User: What chemical problem does the binding site on SixA, a gammaproteobacterial phosphohistidine phosphatase, pose for an 87-residue minibinder?

The target: MRHGDAVSRANTDAERPLSERGIAEAESMVDTLLAEPPGLIWVSPYLRAQQTKDAVVAGLTQQGCNPLVETVEGITPDDHPMAVLALLSRYQESADQAQGPLLLVSHNPLVSLLLSVLTEGHAQPSIGMATASIACLQGDVFASGSMILEWYKTPGI

The starting binder: MEIDEEFARRLSGRLEREKFLRIKRSLDSLLYGGFYTREYREHQLQVIHGYIKRLYEEENGEKISDEDVRRYMAALLEQVRRERAQQ

Predicted starting complex, target first:
Amino acid sequence: MRHGDAVSRANTDAERPLSERGIAEAESMVDTLLAEPPGLIWVSPYLRAQQTKDAVVAGLTQQGCNPLVETVEGITPDDHPMAVLALLSRYQESADQAQGPLLLVSHNPLVSLLLSVLTEGHAQPSIGMATASIACLQGDVFASGSMILEWYKTPGI
Amino acid sequence: MEIDEEFARRLSGRLEREKFLRIKRSLDSLLYGGFYTREYREHQLQVIHGYIKRLYEEENGEKISDEDVRRYMAALLEQVRRERAQQ
Repeated sequence: MRHGDAVSRANTDAERPLSERGIAEAESMVDTLLAEPPGLIWVSPYLRAQQTKDAVVAGLTQQGCNPLVETVEGITPDDHPMAVLALLSRYQESADQAQGPLLLVSHNPLVSLLLSVLTEGHAQPSIGMATASIACLQGDVFASGSMILEWYKTPGI
Repeated sequence: MEIDEEFARRLSGRLEREKFLRIKRSLDSLLYGGFYTREYREHQLQVIHGYIKRLYEEENGEKISDEDVRRYMAALLEQVRRERAQQ
């Protein structure tokens, strides 16, 4: 999931909050997540990602879904997609995997690069992920070119 | 190094077809994807090695040695190279 729309100005990039539209975008994606509720959410430490996570967790919790949430330092905008694949592989090898899907709440360019790397095996994204959009990937291993894009959904707003 | 095509074919036949095709796609991306450092490629080869071992042991109910997985991966990499050379 890419974070919702953010305001254009803040003291630092990491402190740019969601806009009112960005909050509404994130809230509108709750029904999409309810079809396959995440068991674990990895979220960037950046404020706009945290606020996106807060909006979706609030909606999931109201429906009786209580995902675990972890802030992951390695999924910020400028992080390398191959370093993220390493994190995903360590998670997959761990004994403490949550039940259900893993949801990443992160940023462009990283999420669009991850989508291209995991599904096509190259870092040339054909699609820049829209704000608050979700790409759902299916596969048994976090390796380059190993996964299939099951669906891609954007906010209706 | 000479490739054991019969060994690779037999081992590929003991994996689920769709998962085998995804393994080959991953190996093709490592050879021809173009954005890897050596460190990232080596890590990805370790990930695929672990996946093949897990997949084989889960689907067949028997252990496979790391040596046999390395032998299998070497054969698959050579097969991918030959398939690319035919295009």

Reply: Much of the site is loop, where nonpolar side chains lie among exposed backbone groups. A binder has to cover the greasy parts while replacing the hydrogen bonds that the polar parts make with water. Here the binder's second and third helices, with the loop between them, face target M82, V117, the G121–A123 loop and the D140–G145 stretch. All structures here are computer models, and all effects on binding are predicted from them rather than measured.

User: Does F35L improve binding to the target?

Reply: Yes, it is predicted to, and it becomes the current lead. In the binder's connecting loop, F35 lies against target M82, V117, G121, H122 and A123. Leucine keeps all but G121. Elsewhere, binder R22 gains contact with target S146 and I148, while binder R25 loses its hydrogen bond to target G145 and binder Y36 lets go of target M82 and S144. The smaller side chain may let the binder settle differently.

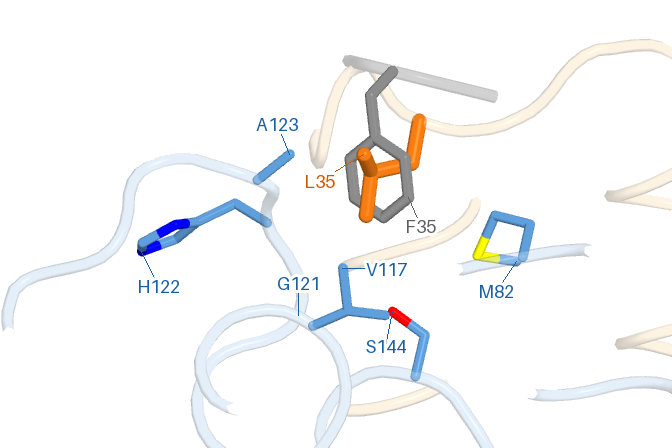
F35L near target M82, V117, H122 and A123, with the old side chain gray, the new one orange and target residues blue. Here and below, any dashes link polar atoms that lie close in one sampled model; the text counts only contacts that most of the models share.

User: Classify R22L/S29F/Q44F as affinity-enhancing, affinity-reducing or neutral.

Reply: Strongly affinity-reducing in the prediction, with no reliable bound arrangement. On helix 2, R22 had rested on target S146 and I148, and S29 had hydrogen-bonded to target S144. On helix 3, Q44 had bonded to the S144 backbone. Phenylalanine side chains can replace neither bond, a plausible cause, though the mutations are not separated.

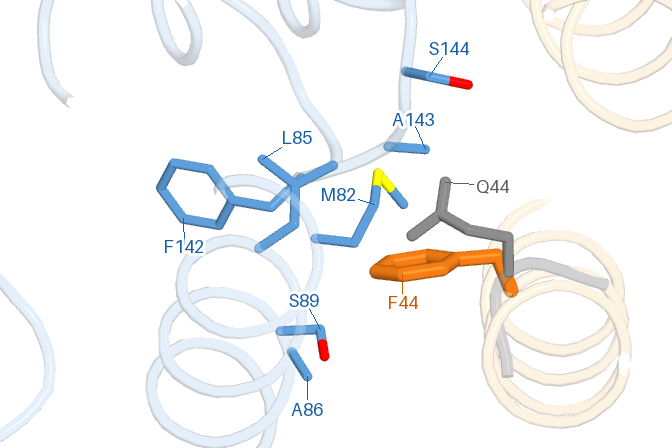
Q44F with target M82, F142, A143 and S144.

User: Does E16D/R38E/I48L gain or lose affinity compared with the current lead?

Reply: It gains predicted affinity, and all three mutations carry forward. Loop position 16 and helix 3 position 38 have no persistent target contact before or after. Also on helix 3, I48 only grazes target A143, whereas L48 sits against it. Leucine's branching may suit that small nonpolar surface, but the gain belongs to the set.

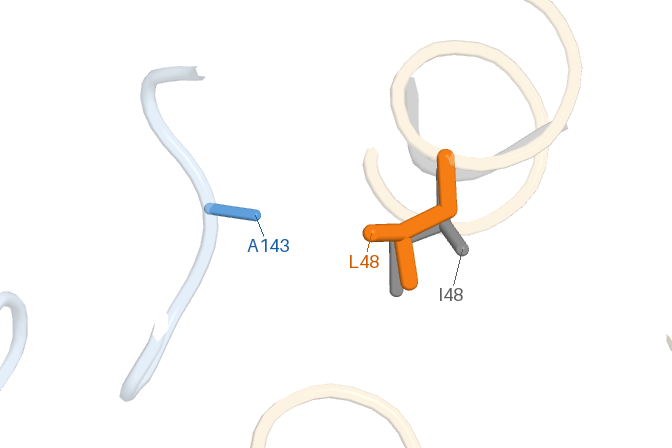
I48L beside target A143.

User: Before I put G33Y/H43S/R54Q on the order sheet, does it hurt binding?

Reply: Yes, predicted binding suffers badly, and the model cannot place the binder convincingly. Loop residue G33 had skimmed target G121 and H122. On helix 3, H43 had leaned on target A86, and R54 had brushed target Q92 and D140. Tyrosine might crowd the loop and serine might fall short of A86; either could contribute.

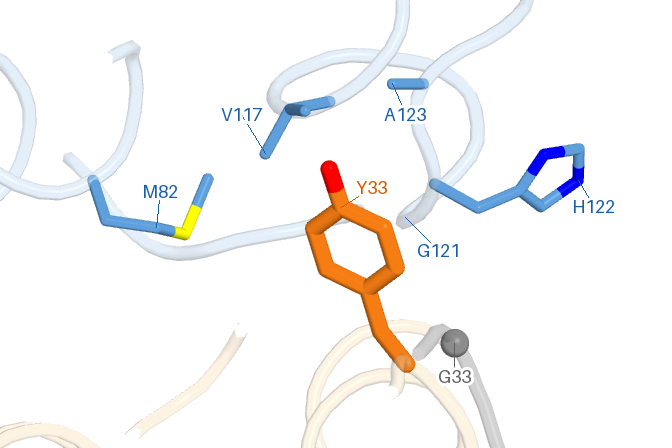
G33Y near target G121, H122 and A123.

User: Is R22W/L35I/Q44A an improvement?

Reply: No, it is predicted to be far worse, with no trustworthy complex. It alters R22 against target S146 and I148, L35 against target V117, H122 and A123, and Q44, which in the current lead hydrogen-bonds to the backbone of target F142 and S144. Added bulk, shifted branching and a lost amide are all suspects.

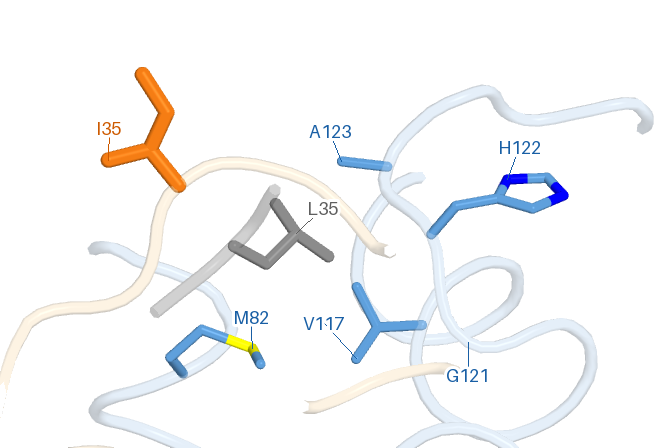
L35I, overlaid on the earlier pose, with target V117, H122 and A123.

User: How would you classify Q44A alone?

Reply: As sharply reducing predicted affinity. Glutamine reaches from helix 3 to the backbone of target F142 and S144 and lies against A143, while alanine holds no lasting contact. The amide probably satisfies backbone groups that binding shields from water. This mutation could by itself account for the previous step, which leaves the effects of R22W and L35I open.

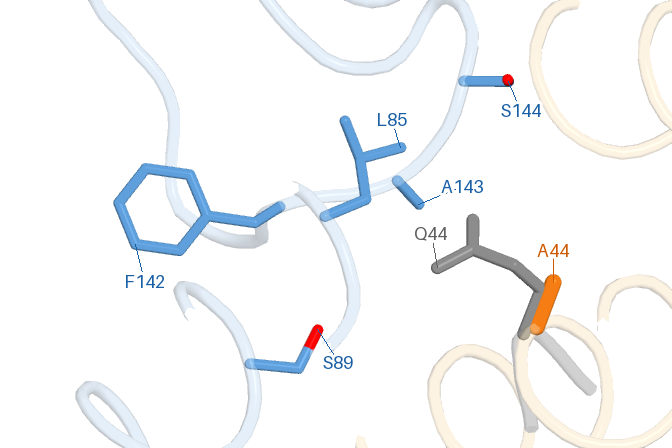
Q44A with target F142, A143 and S144.

User: Is affinity gained or lost with H43K/Q44L/Y51I?

Reply: Much is lost in the prediction, and the binder's placement becomes uncertain. These helix 3 mutations replace H43 at target A86, Q44 at the target backbone, and Y51, which hydrogen-bonds to target D140 and covers D140 and V141. Leucine is near glutamine in size but has no amide, and isoleucine lacks tyrosine's hydroxyl. Lost polar pairing is a reasonable guess.

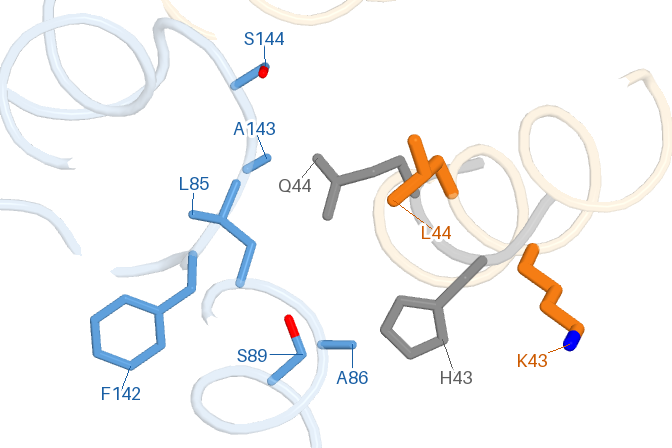
Q44L and H43K, overlaid on the earlier pose, with target A86, F142, A143 and S144.

User: Would ordering R22L/S29L/Y51R cost me binding?

Reply: Yes, heavily, according to the model, which finds no dependable docking. S29 had fitted against target G121 and S144, hydrogen-bonding to both, and leucine is larger and nonpolar. R22 and Y51 had supported the flanks, at target S146/I148 and D140/V141. Arginine at 51 could in principle pair with D140, but it does not rescue this combination.

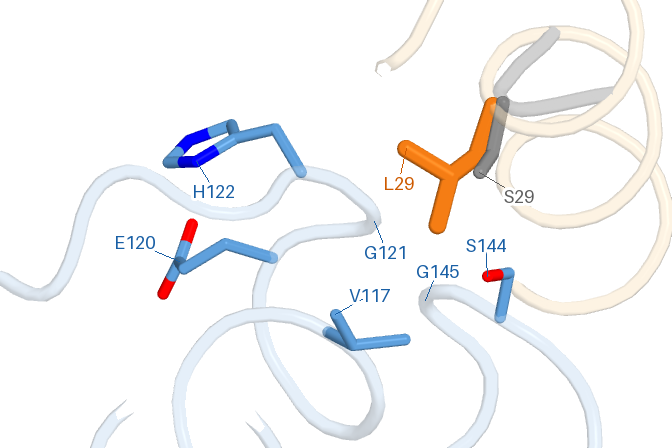
S29L, overlaid on the earlier pose, with target G121, S144 and G145.

User: Does L15V improve binding?

Reply: No, it is predicted to be roughly neutral, so the current lead keeps L15. Neither side chain at this binder loop position engages the target consistently, which fits a small nonpolar swap making little difference.

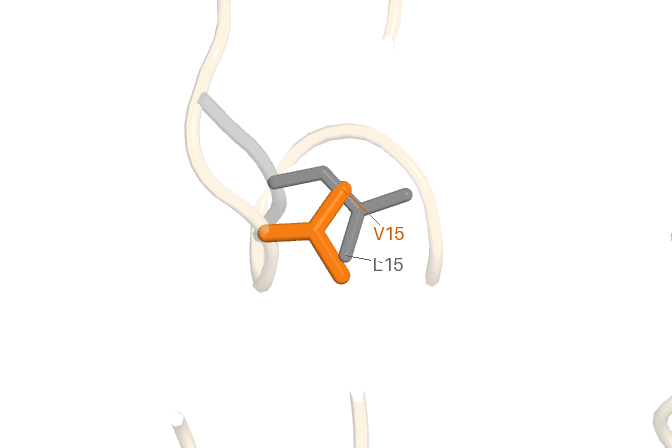
L15V, with no target residue near enough to draw.

User: Where does M1Q/I3P/T37E fall: enhancing, reducing or neutral?

Reply: It enhances predicted affinity and becomes the current lead. Positions 1 and 3 are at the binder's N-terminus, and 37 is in the loop just before helix 3. None holds a target contact before or after, so contacts do not explain the gain. An effect on the binder's own shape or charge is possible.

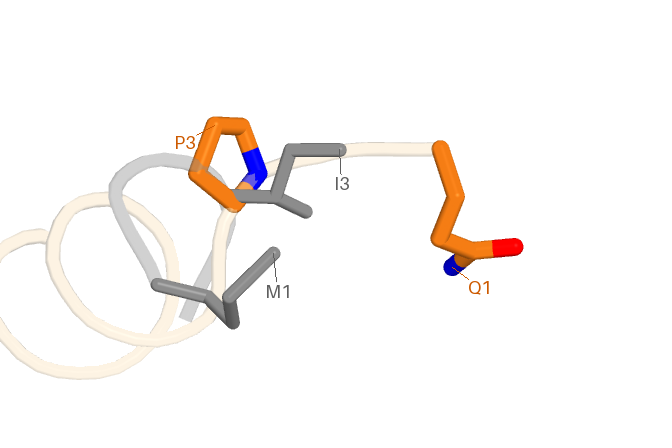
M1Q and I3P, with the old binder overlaid on the new pose and no target residue near enough to draw.

User: Explain whether S26D/G33Y/Y40I gains or loses affinity.

Reply: It loses a great deal of predicted affinity, leaving no credible bound model. S26 on helix 2 had hydrogen-bonded to the backbone of target S144, G33 had lain just off target G121–A123, and Y40 on helix 3 had covered target H80, M82 and A83. Aspartate may bring a charge into a sheltered spot, and isoleucine has less reach than tyrosine. G33Y again appears in a large loss, but only in company.

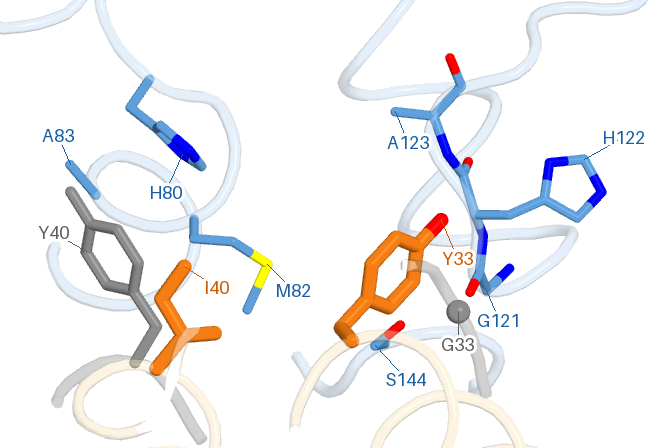
G33Y and Y40I, overlaid on the earlier pose, with target H80, M82, A83 and G121–A123.

User: Before I order E6A/H43N/Y72I, tell me: does it hurt binding?

Reply: Yes, predicted binding is weaker. Positions 6 and 72, on helices 1 and 4, stay clear of the target either way. H43 rests on target A86, and the smaller asparagine loses that contact. This is the visible explanation, although the other mutations could affect the binder's fold.

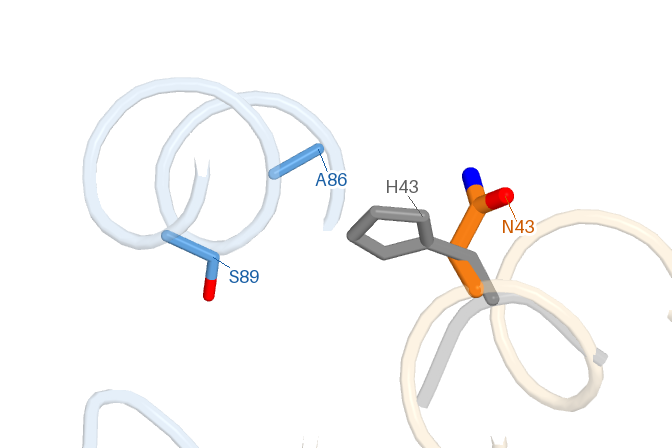
H43N with target A86 and S89.

User: Does S29L/Y40R/Y51G make the binder better?

Reply: No, the prediction is much worse, with no well-defined complex. It takes away the S29 hydroxyl at target S144, the Y40 ring over target H80, M82 and A83, and the Y51 side chain at target D140 and V141. Glycine may also loosen helix 3. With so much changed, no single cause can be assigned.

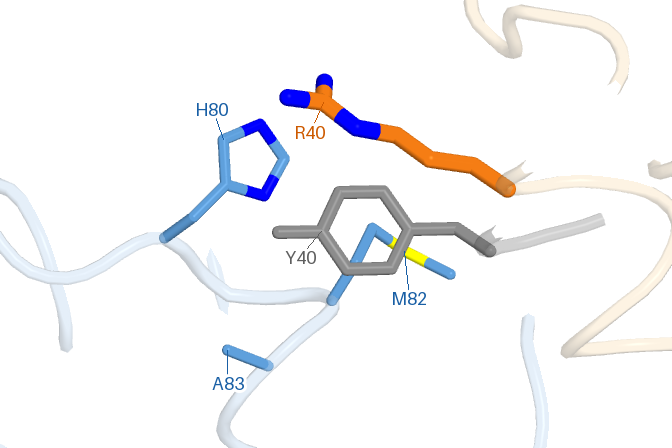
Y40R with target H80, M82 and A83.

User: Classify Y40P for me.

Reply: Affinity-reducing, as modelled. Proline gives up tyrosine's contacts with target H80, M82 and A83. Binder Q44 shifts its packing from target M82 to L85, and binder S29 gains a hydrogen bond to the backbone of target G121, but these do not compensate. The patch seems to need a side chain that reaches across it.

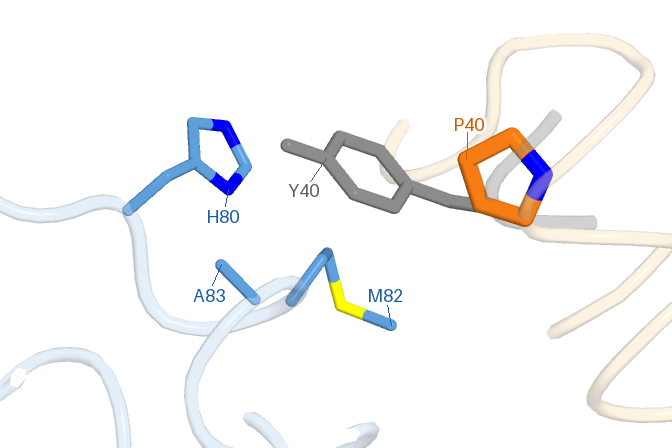
Y40P with target H80, M82 and A83.

User: Against the current lead, does S29P gain or lose?

Reply: It loses predicted affinity by a wide margin. Proline still touches target G121 but loses both the packing and the hydrogen bond with S144, and binder L35 comes away from target V117. Proline also lacks a backbone NH and may distort helix 2, so the missing hydroxyl need not be the whole cause.

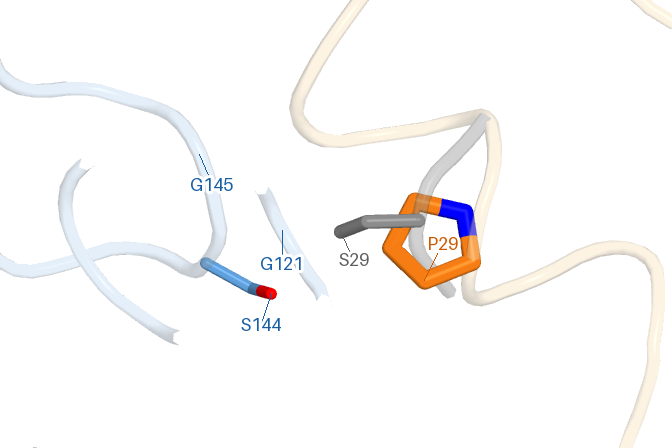
S29P with target G121, S144 and G145.

User: If I order Y40F, does binding suffer?

Reply: No, it is predicted to be essentially neutral, and Y40 stays. Phenylalanine keeps target M82 and trades H80 and A83 for L85, while binder Q44 loses its M82 contact. Taken with Y40P, this suggests that the ring matters more than the hydroxyl.

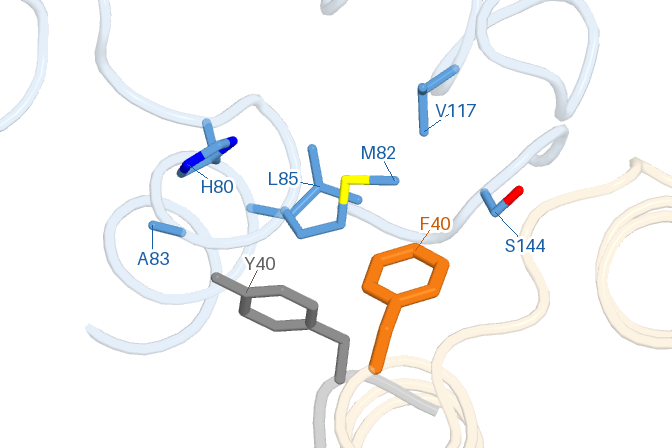
Y40F with target H80, M82, A83 and L85.

User: Does K19T/S29V/G33N help?

Reply: No, computed binding is far poorer, and the binder has no clear position on the target. K19 on helix 2 had formed a salt bridge with target D140, which threonine cannot make. Valine lacks the hydroxyl that S29 offers target S144, and asparagine adds bulk where G33 approaches target G121–A123. Their separate costs are unknown.

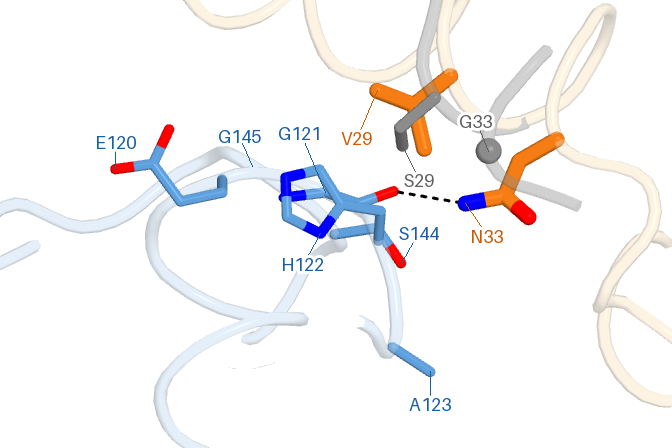
S29V and G33N with target G121, H122, A123 and S144.

User: Is S26P/Y36T/R54L enhancing, reducing or neutral?

Reply: Severely reducing in the prediction, with no convincing bound structure. S26 had bonded to the backbone of target S144, whereas loop residue Y36 had no stable contact and R54 only grazed target D140. Proline within helix 2 is the natural suspect, though it is not isolated.

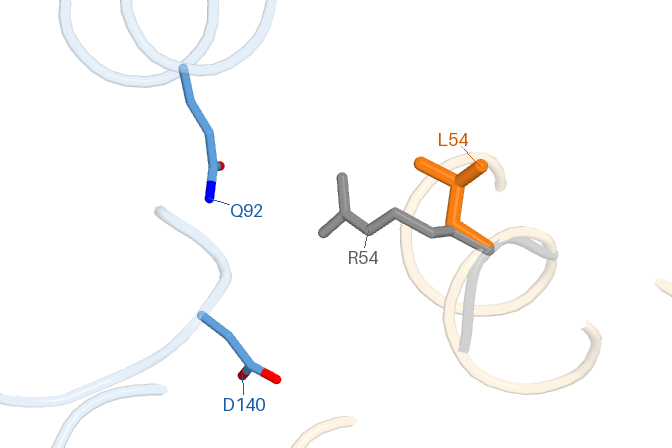
R54L, overlaid on the earlier pose, with target Q92 and D140.

User: Which design comes out best overall?

Reply: The one carrying M1Q/I3P/E16D/F35L/T37E/R38E/I48L. It is predicted to bind far better than the start, and its interface is modelled with confidence.

Its sequence: QEPDEEFARRLSGRLDREKFLRIKRSLDSLLYGGLYEEEYREHQLQVLHGYIKRLYEEENGEKISDEDVRRYMAALLEQVRRERAQQ

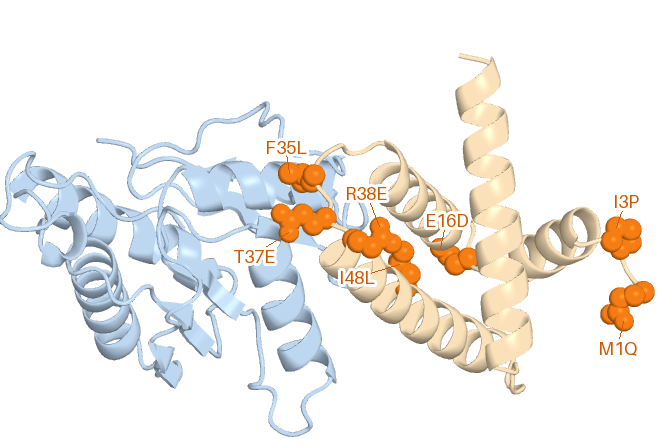
The final complex, with the target pale blue, the binder pale orange and side chains that differ from the start as orange spheres.

User: What does this target want from a binder?

Reply: The predictions favor a polar center aimed at target F142–G145. Binder Q44 offers an amide to the backbone, and the small S29 offers a hydroxyl to S144; a single mutation at either position causes a large predicted loss. Binder S26 and R25 add backbone hydrogen bonds, though their individual worth is untested.

Around that center, the predictions favor leucine over phenylalanine at binder position 35, against target V117, and an aromatic ring at 40, over target M82. The best design also sets L48 against target A143, H43 against A86, R22 against S146 and I148, and K19 and Y51 at D140. Evidence for these, and for keeping G33 small, comes only from combined mutations or modelled contacts.

The patterns to avoid are nonpolar replacements for Q44 or S29, proline at 29 or 40, and changing several contacting residues together, which gives a large predicted loss every time here.